# Nanobody substitutions against TIM50

The target was mitochondrial import inner membrane translocase subunit TIM50 from Ochrophyta, possibly a single domain of it.

Target sequence: MDECLIHSQFFGGKEYRQLESRPDLLTSTSSSPSSPSEEKRVDHFDLELPDGDVVRVNKRPGLDAFLKSVSSQFEVHVFTAAMSVYASPVLDVLDPSGSMFSQRYYREMCVYDESLNVYVKDLANLDLGHPMGRVVLVDNNPMSFLSQPSNGILVSNFYDDPEDATLGAVEGVLERIEGEEDVRGTLDNMFGLRDALRDVRENGPRR

Starting nanobody, numbered sequentially along the chain: QVQLVESGGGLVQPGRSLRLSCAASGYLALIFNMAWYRQAPGKQRELVASILSEIIIRYADSVKGRFTISRDNGKNTVYLQMNSLKPEDTAVYYCNVGNGEYWGQGTQVTVSS

A model of the two together, with the target as the first chain:
Amino acid sequence: MDECLIHSQFFGGKEYRQLESRPDLLTSTSSSPSSPSEEKRVDHFDLELPDGDVVRVNKRPGLDAFLKSVSSQFEVHVFTAAMSVYASPVLDVLDPSGSMFSQRYYREMCVYDESLNVYVKDLANLDLGHPMGRVVLVDNNPMSFLSQPSNGILVSNFYDDPEDATLGAVEGVLERIEGEEDVRGTLDNMFGLRDALRDVRENGPRR
Amino acid sequence: QVQLVESGGGLVQPGRSLRLSCAASGYLALIFNMAWYRQAPGKQRELVASILSEIIIRYADSVKGRFTISRDNGKNTVYLQMNSLKPEDTAVYYCNVGNGEYWGQGTQVTVSS
């Protein structure tokens, strides 16, 4: 979710009020057809949390069309290492009808790997109702794939780039594999995550 | 349609530097296994450097410590910074995406005194 589909900026209530008094900083690009911006910026929304903090959520370019497209062709689940108190309200804005996301899995469904000090998204712990050869995980963190490297599509981190074209690339991969009975051979050939993550475990990231 | 365009090659003296760029178009250019290969006359194409996402990076032993592969966040561009160039680095350098599936046309690098 975070840095994969969206990027969130957290503000205290005072910080948000200061930004709200400067509409050019907060709302100039996302909102009004009667006040067109000369600067391009990503689509976004603001969300107030129970503690009074405001979260600015930037949407990766093409996110709404992407979610509509993949939810019409696939059974879509969310798997995030984020806490539900933050992630659940964000996902409600992204899927307000509740018709796109079949299941939402949060941090408690992740496996903590003590030796690497990371959260792993172990797909075997989920009740997905499909054989593993028909499951794909899209994630920006390579450590998320440690349990099933051959089920992964690894994307770049997203923050605020309006020219980011990553979700279109992910759709292209999904279209390529859609008809396969077992996607793991094709995904492993395309990304090489199995060998790369084995090498990371043995030798660490090489620079 | 997927297209890969390399640039930044040229003729340089030993010990100098070059920076190669690979500009990609189309959706498959964002498959996050991008690599540089090179081919010298009469030799097989060999891996020089690869980058998976922004995090998993590998180099051929012959270039380790001299070359740096990098990727611009959110851009369809990968770079190869080549420092301390040697005559043995003379080759056509190719950008690759998708574990060998898509190739650029190549850019010539010549290191000669």
């Amino acid at each position: 979710m975070d840095e994969c589909l969206i990027h969130s900026q957290f503000f205290g209530g005072k910080e948000y009020r200061q930004l709200e008094s400067r509409p050019d900083l907060l709302t100039s690009t996302s909102s009004s057809p009667s006040s067109p911006s000369e600067e391009k910026r990503v689509d976004h929304f603001d969300l107030e949390l129970p503690d009074g903090d405001v979260v600015r959520v930037n949407k990766r370019p093409g996110l709404d069309a992407f979610l509509k497209s993949v939810s019409s062709q696939f059974e879509v689940h969310v798997f995030t290492a984020a806490m539900s108190v933050y992630a659940s309200p964000v996902l409600d804005v992204l899927d307000p009808s509740g018709s796109m996301f079949s299941q939402r899995y949060y941090r408690e469904m992740c496996v903590y790997d003590e030796s690497l000090n990371v959260y792993v998204k172990d797909l075997a712990n989920l009740d997905l109702g499909h054989p593993m050869g028909r499951v794909v995980l899209v994630d920006n963190n390579p450590m998320s794939f440690l349990s099933q490297p051959s089920n992964g599509i690894l994307v770049s981190n997203f923050y605020d780039d309006p020219e980011d074209a990553t979700l279109g690339a992910v759709e292209g991969v999904l279209e390529r594999i859609e008809g396969e009975e077992d996607v793991r051979g094709t995904l492993d050939n395309m990304f090489g995550l199995r060998d790369a993550l084995r090498d990371v475990r043995e030798n660490g990231p090489r620079r | 349609q997927v297209q890969l365009v390399e640039s930044g090659g040229g003729l340089v003296q030993p010990g100098r530097s070059l920076r190669l760029s690979c500009a990609a178009s189309g959706y498959l250019a964002l498959i996050f296994n991008m690599a540089w290969y090179r081919q010298a006359p009469g030799k097989q194409r060999e891996l020089v450097a690869s980058i998976l996402s922004e995090i998993i990076i590998r180099y051929a032993d012959s270039v380790k410590g001299r070359f740096t592969i990098s990727r611009d966040n959110g851009k369809n561009t990968v770079y190869l910074q080549m420092n301390s160039l040697k005559p043995e680095d003379t080759a056509v350098y190719y950008c690759n995406v998708g574990n060998g599936e898509y190739w650029g046309q190549g850019t010539q690098v010549t290191v000669s005194s």

All structures and binding effects here were computed rather than measured, and they may be mistaken.

## Step 1: N33D/I55E

In the starting design, the first reference, binder N33 (CDR1) grazed target F191 and binder I55 (CDR2) packed on target P142. The variant was predicted to bind more weakly and was dropped. It had no reliable pose. Placing carboxylates beside nonpolar side chains may have cost hydration without supplying a charged partner.

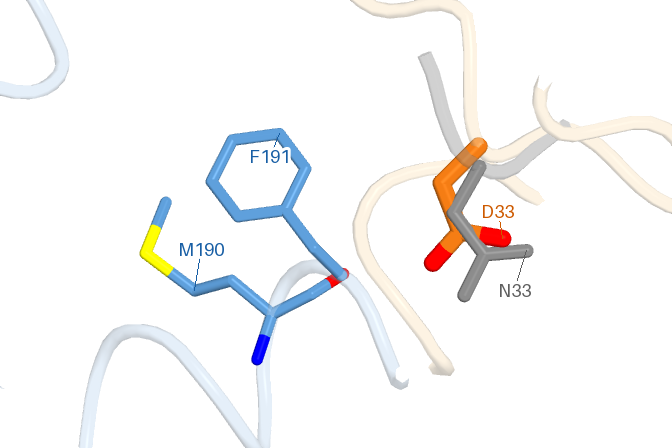
N33D overlaid on the earlier pose near target M190 and F191, with the old side chain gray, the new one orange and target residues blue. Dashes in these pictures mark polar contacts in a single prediction; only those that persist from model to model count as bonds in the text.

## Step 2: I55N/G98E

Binder I55 rested on target P142, while G98 in CDR3 brushed target M190. Predicted binding was essentially unchanged, so the reference stayed. N55 only skimmed target P205 and R206, and E98 found no lasting partner. The contact between position 55 and P142 therefore seemed dispensable.

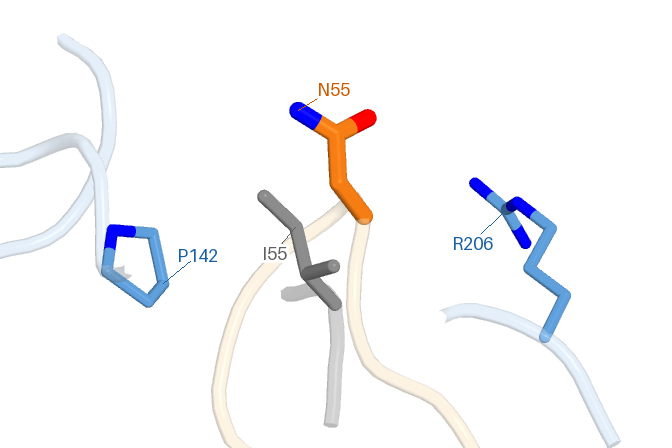
I55N with target P142 and R206.

## Step 3: E54Q/I56M

In CDR2, E54 lightly touched target N157 and R207, and I56 packed against target P142 and V200. This pair was predicted to bind more weakly and was not kept. Its placement was uncertain. Flexible methionine may have fitted less well than branched isoleucine, or the lost charge may have mattered.

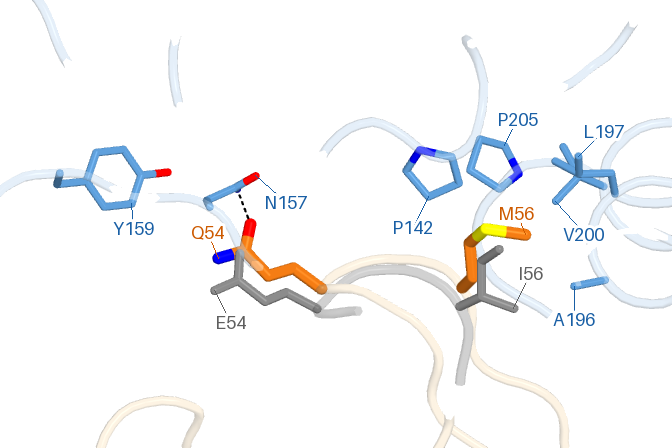
I56M and E54Q with target P142, N157 and V200.

## Step 4: S53R/E54Q

Binder S53 lay at the edge of target N140 and L154, and E54 was loosely in touch with target N157 and R207. The model predicted much weaker binding, and the reference stood. No dependable pose emerged. Arginine may have been too bulky for the serine's place, and together the substitutions made the loop more positive near target R207.

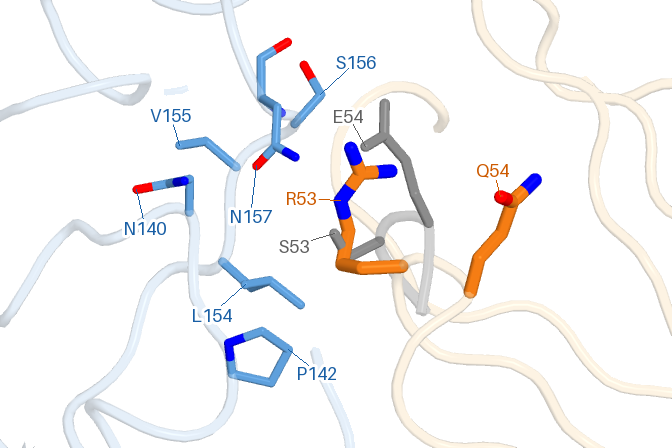
S53R and E54Q with target N140, L154 and N157.

## Step 5: S53M/E54N/I57H

These CDR2 residues made only glancing contacts: S53 with target N140 and L154, E54 with N157 and R207, and I57 with R206 and R207. Predicted to bind more weakly, the variant was set aside. It could not be placed reliably. Crowding at 53 and loss of the acid at 54 were again possible causes.

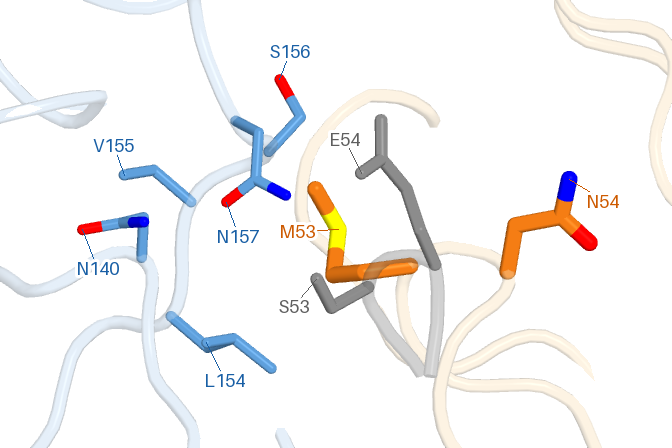
S53M and E54N with target N140, L154 and N157.

## Step 6: E54P/I56T

Binder E54 skimmed target N157 and R207, while I56 covered target P142 and V200. Binding was predicted to be weaker, leaving the reference in place. The pose was again unresolved. Proline restricts the backbone and threonine offers less nonpolar surface than isoleucine, so either could have been responsible.

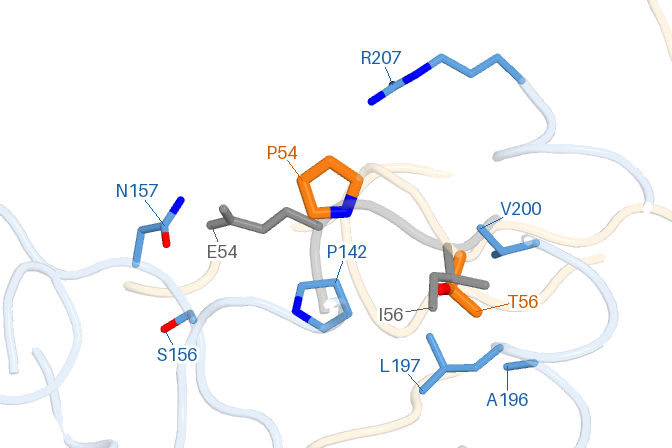
I56T and E54P overlaid on the earlier pose near target P142, N157 and V200.

## Step 7: I57W/R58H

Binder I57 brushed target R206 and R207. Its neighbor R58 formed a salt bridge with target D199 and leaned on R206. The substituted nanobody was predicted to bind more weakly and was discarded. No trustworthy pose was found. Histidine, short and mostly neutral, was unlikely to keep the bridge, and tryptophan added considerable bulk.

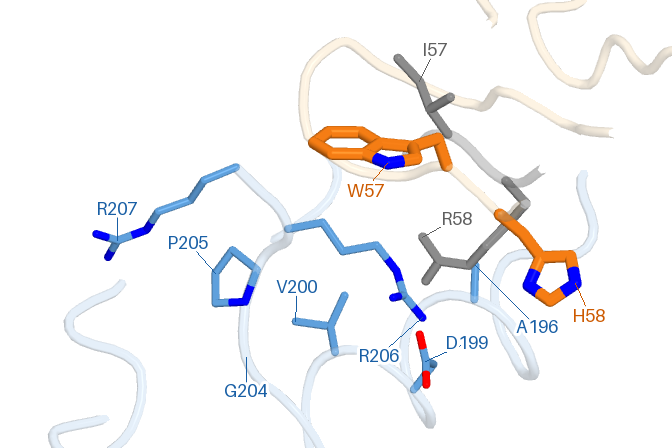
R58H and I57W with target D199, R206 and R207.

## Step 8: I31V/N33L

In CDR1, I31 packed on target M190 and F191, and N33 only grazed F191. This variant was predicted to bind far more tightly and became the reference.

The loop had rearranged. Binder V31 now lay along target L154, V155 and S156, making a backbone-to-backbone hydrogen bond with the strand residue L154. Binder F32 moved from L154 and V155 to M190 and F191, and binder L30 reached target I153. L33 packed on target A196 and bonded backbone to backbone with F191. The gain probably came from seating nonpolar side chains while satisfying backbone polar groups, though neither substitution was tested alone.

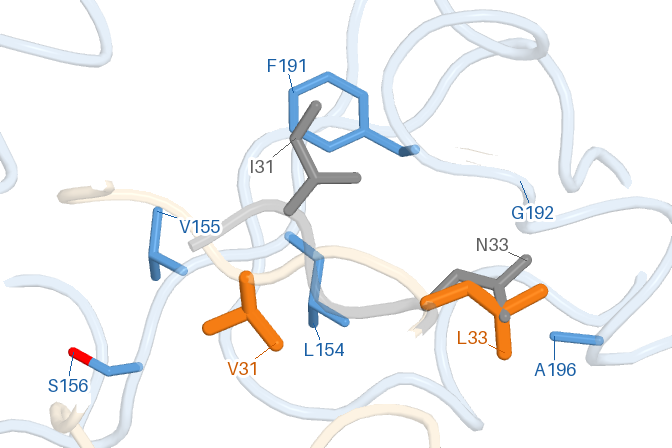
I31V and N33L, with the two binders superimposed, near target L154, V155, F191 and A196.

## Step 9: S53A/R58Y

In the new reference, binder S53 packed on target P142. R58 paired with target D199, hydrogen-bonded to the backbone of G204 and P205, and rested on R207. Much weaker binding was predicted, and the pair was rejected. There was no reliable pose to inspect. Both the serine hydroxyl and the arginine charge were gone, and their effects could not be separated.

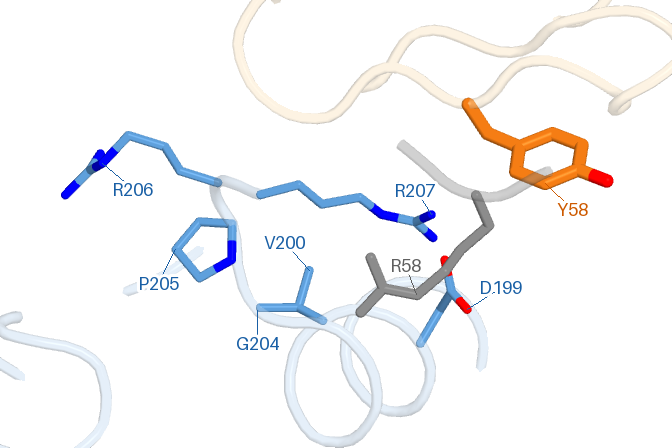
R58Y with target D199, G204, P205 and R207.

## Step 10: L33V/I55V

Binder L33 had its backbone bond to target F191 and packed on A196, while I55 sat on target P142. The variant was predicted to bind about as tightly as the reference, which was retained. V55 still packed on P142. V33 lost the bond and only skimmed target F191, G192 and A196, and binder L52 left A196. These contacts did not explain why the losses cost so little.

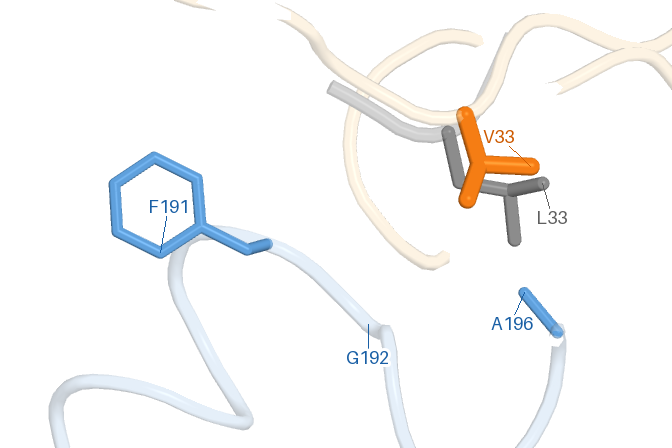
L33V with target F191, G192 and A196.

## Step 11: V31P/L33I/Y59N

Binder V31, L33 and Y59 (CDR2) made backbone hydrogen bonds with target L154, F191 and R207, respectively. Together the substitutions were predicted to make the nanobody bind more weakly, and none was kept. N59 preserved its bond, whereas I33 loosened much as V33 had. P31 still packed on target L154 and V155 but lost its bond, and binder L30 shifted from target I153 to V155. Proline lacks a backbone NH, making it a plausible cause.

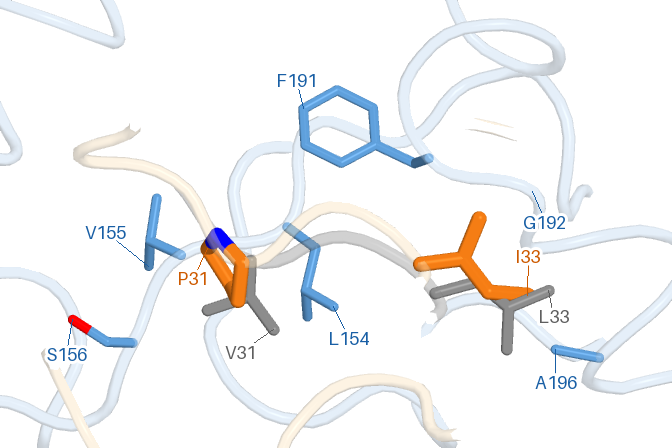
V31P and L33I with target L154, V155, F191 and A196.

## Step 12: I57Y/R58N

The backbone of binder I57 bonded to target P205 and R207, and R58 held target D199, G204, P205 and R207. The prediction was for much weaker binding, so the reference remained. Y57 merely packed on R207, and N58 hardly reached D199 or R206. Binder E54 and Y59 also lost hydrogen bonds to the target's tail, and I56 left target L197. The loop's hold on the C-terminal segment appeared to have unraveled.

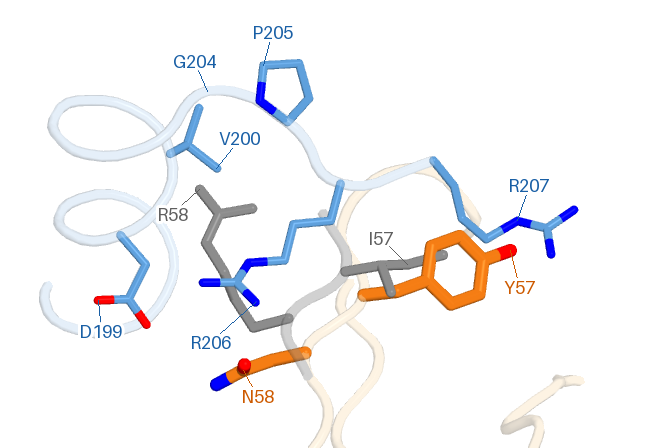
R58N and I57Y with target D199, P205, R206 and R207.

## Step 13: L33G/Y59W/G98E

Binder L33 engaged target F191 and A196, Y59 bonded to the backbone of target R207, and G98 brushed target N189 and M190. This combination was predicted to bind far more weakly and was abandoned.

G33 made no lasting contact, binder V31 lost its bond to target L154, and L30 left target I153 and F191. W59 packed on target R206 and R207 without the backbone bond. New contacts, including an E98 salt bridge to target R176 and an E54 hydrogen bond to target N157, did not compensate. Flexible glycine may have unseated CDR1.

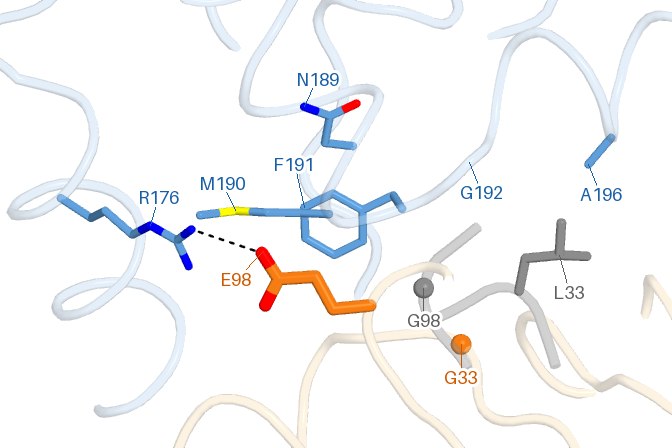
G98E and L33G with target R176, M190, F191 and A196.

## Step 14: L28D/G98Y

Binder L28 in CDR1 had no steady partner, and G98 lightly touched target N189 and M190. The pair was predicted to bind more tightly and was adopted as the reference. D28 grazed target A169, Y98 still only brushed N189 and M190, and binder A29 gained packing on target A165. Replacing an unused hydrophobic side chain may have helped CDR1 settle, but these small contact changes left the cause unclear.

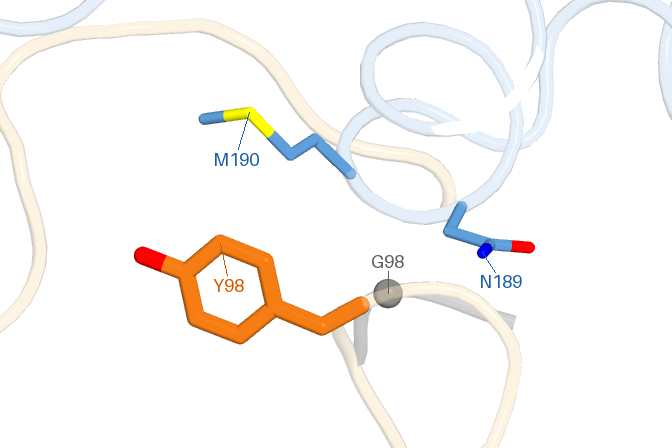
G98Y with target N189 and M190.

## Step 15: S53T/R58Y/Y98G

Binder S53 packed on target P142, R58 kept its salt bridge to target D199 and its bonds to the tail, and Y98 skimmed target N189 and M190. Tighter binding was predicted, and this variant became the reference.

T53 only grazed P142 and Y58 only grazed D199, while binder E54, I55 and I56 gave up contacts with target R206, P142 and L197, respectively. In exchange, binder I56 reached target M143, Y27 packed on target M190, and N99 hydrogen-bonded to target D188. The restored glycine lay lightly along target D188 to G192 and may have let CDR3 approach. R58Y had also been part of step 9, so its effect probably depended on the accompanying residues.

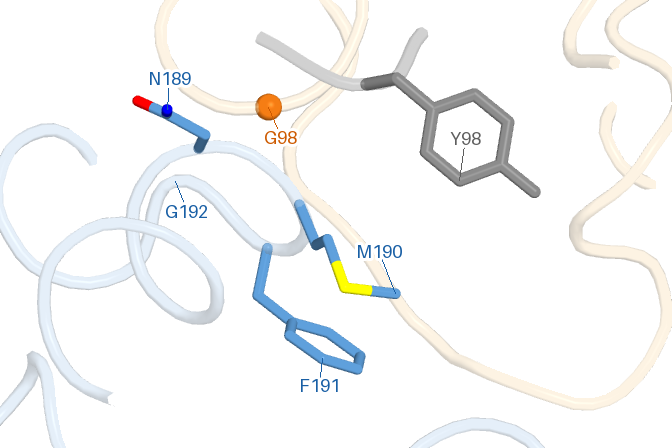
Y98G with target N189, M190, F191 and G192.

## Step 16: I55T/G98E

Binder I55 now just brushed target P205 and R206, and G98 lay along target D188 to G192. The variant was predicted to bind more weakly and was not carried forward. T55 had no steady contact. E98 packed on N189 and M190 and binder I56 gained target A196, but the Y27 and N99 contacts from step 15 disappeared. A side chain at 98 may have obstructed this arrangement, although the earlier ones in steps 2 and 14 had accommodated one.

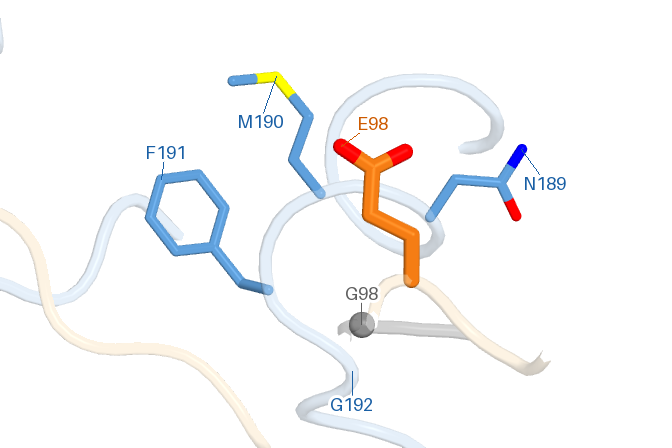
G98E with target N189, M190, F191 and G192.

## What the predictions favored

The best design came from step 15 and carried L28D/I31V/N33L/S53T/R58Y. It was predicted to bind far more tightly than the start, with a confidently modelled interface.

Final sequence: QVQLVESGGGLVQPGRSLRLSCAASGYDALVFLMAWYRQAPGKQRELVASILTEIIIYYADSVKGRFTISRDNGKNTVYLQMNSLKPEDTAVYYCNVGNGEYWGQGTQVTVSS

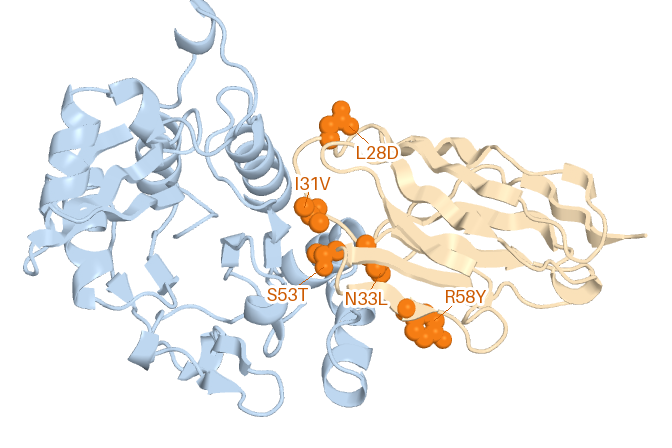
The final complex, with the target pale blue, the binder pale orange and side chains that differ from the start as orange spheres.

The predictions favored a nonpolar CDR1 with well-paired backbone groups. Binder V31 lay on target L154 to S156, L30 and F32 covered target F191, and Y27 met target M190. Position 33 suited an aliphatic residue near target A196, with valine tolerated in place of leucine. The backbones of V31 and L33 bonded to L154 and F191.

In CDR2, hydrophobic L52 packed on target P142, L154, L193 and A196, and I56 on P142 and M143. Small hydroxyl-bearing residues suited position 53, while 55 was more permissive. In CDR3, glycine at 98 accompanied hydrogen bonds from polar N99 to target D188 and N189. The R58 salt bridge to target D199 was not essential in the final setting.

The predictions argued against proline at 31, aspartate or glycine at 33, long side chains at 53, and replacing E54, I56 or I57. Each of these was tried only alongside other substitutions, so the cautions remained inferences.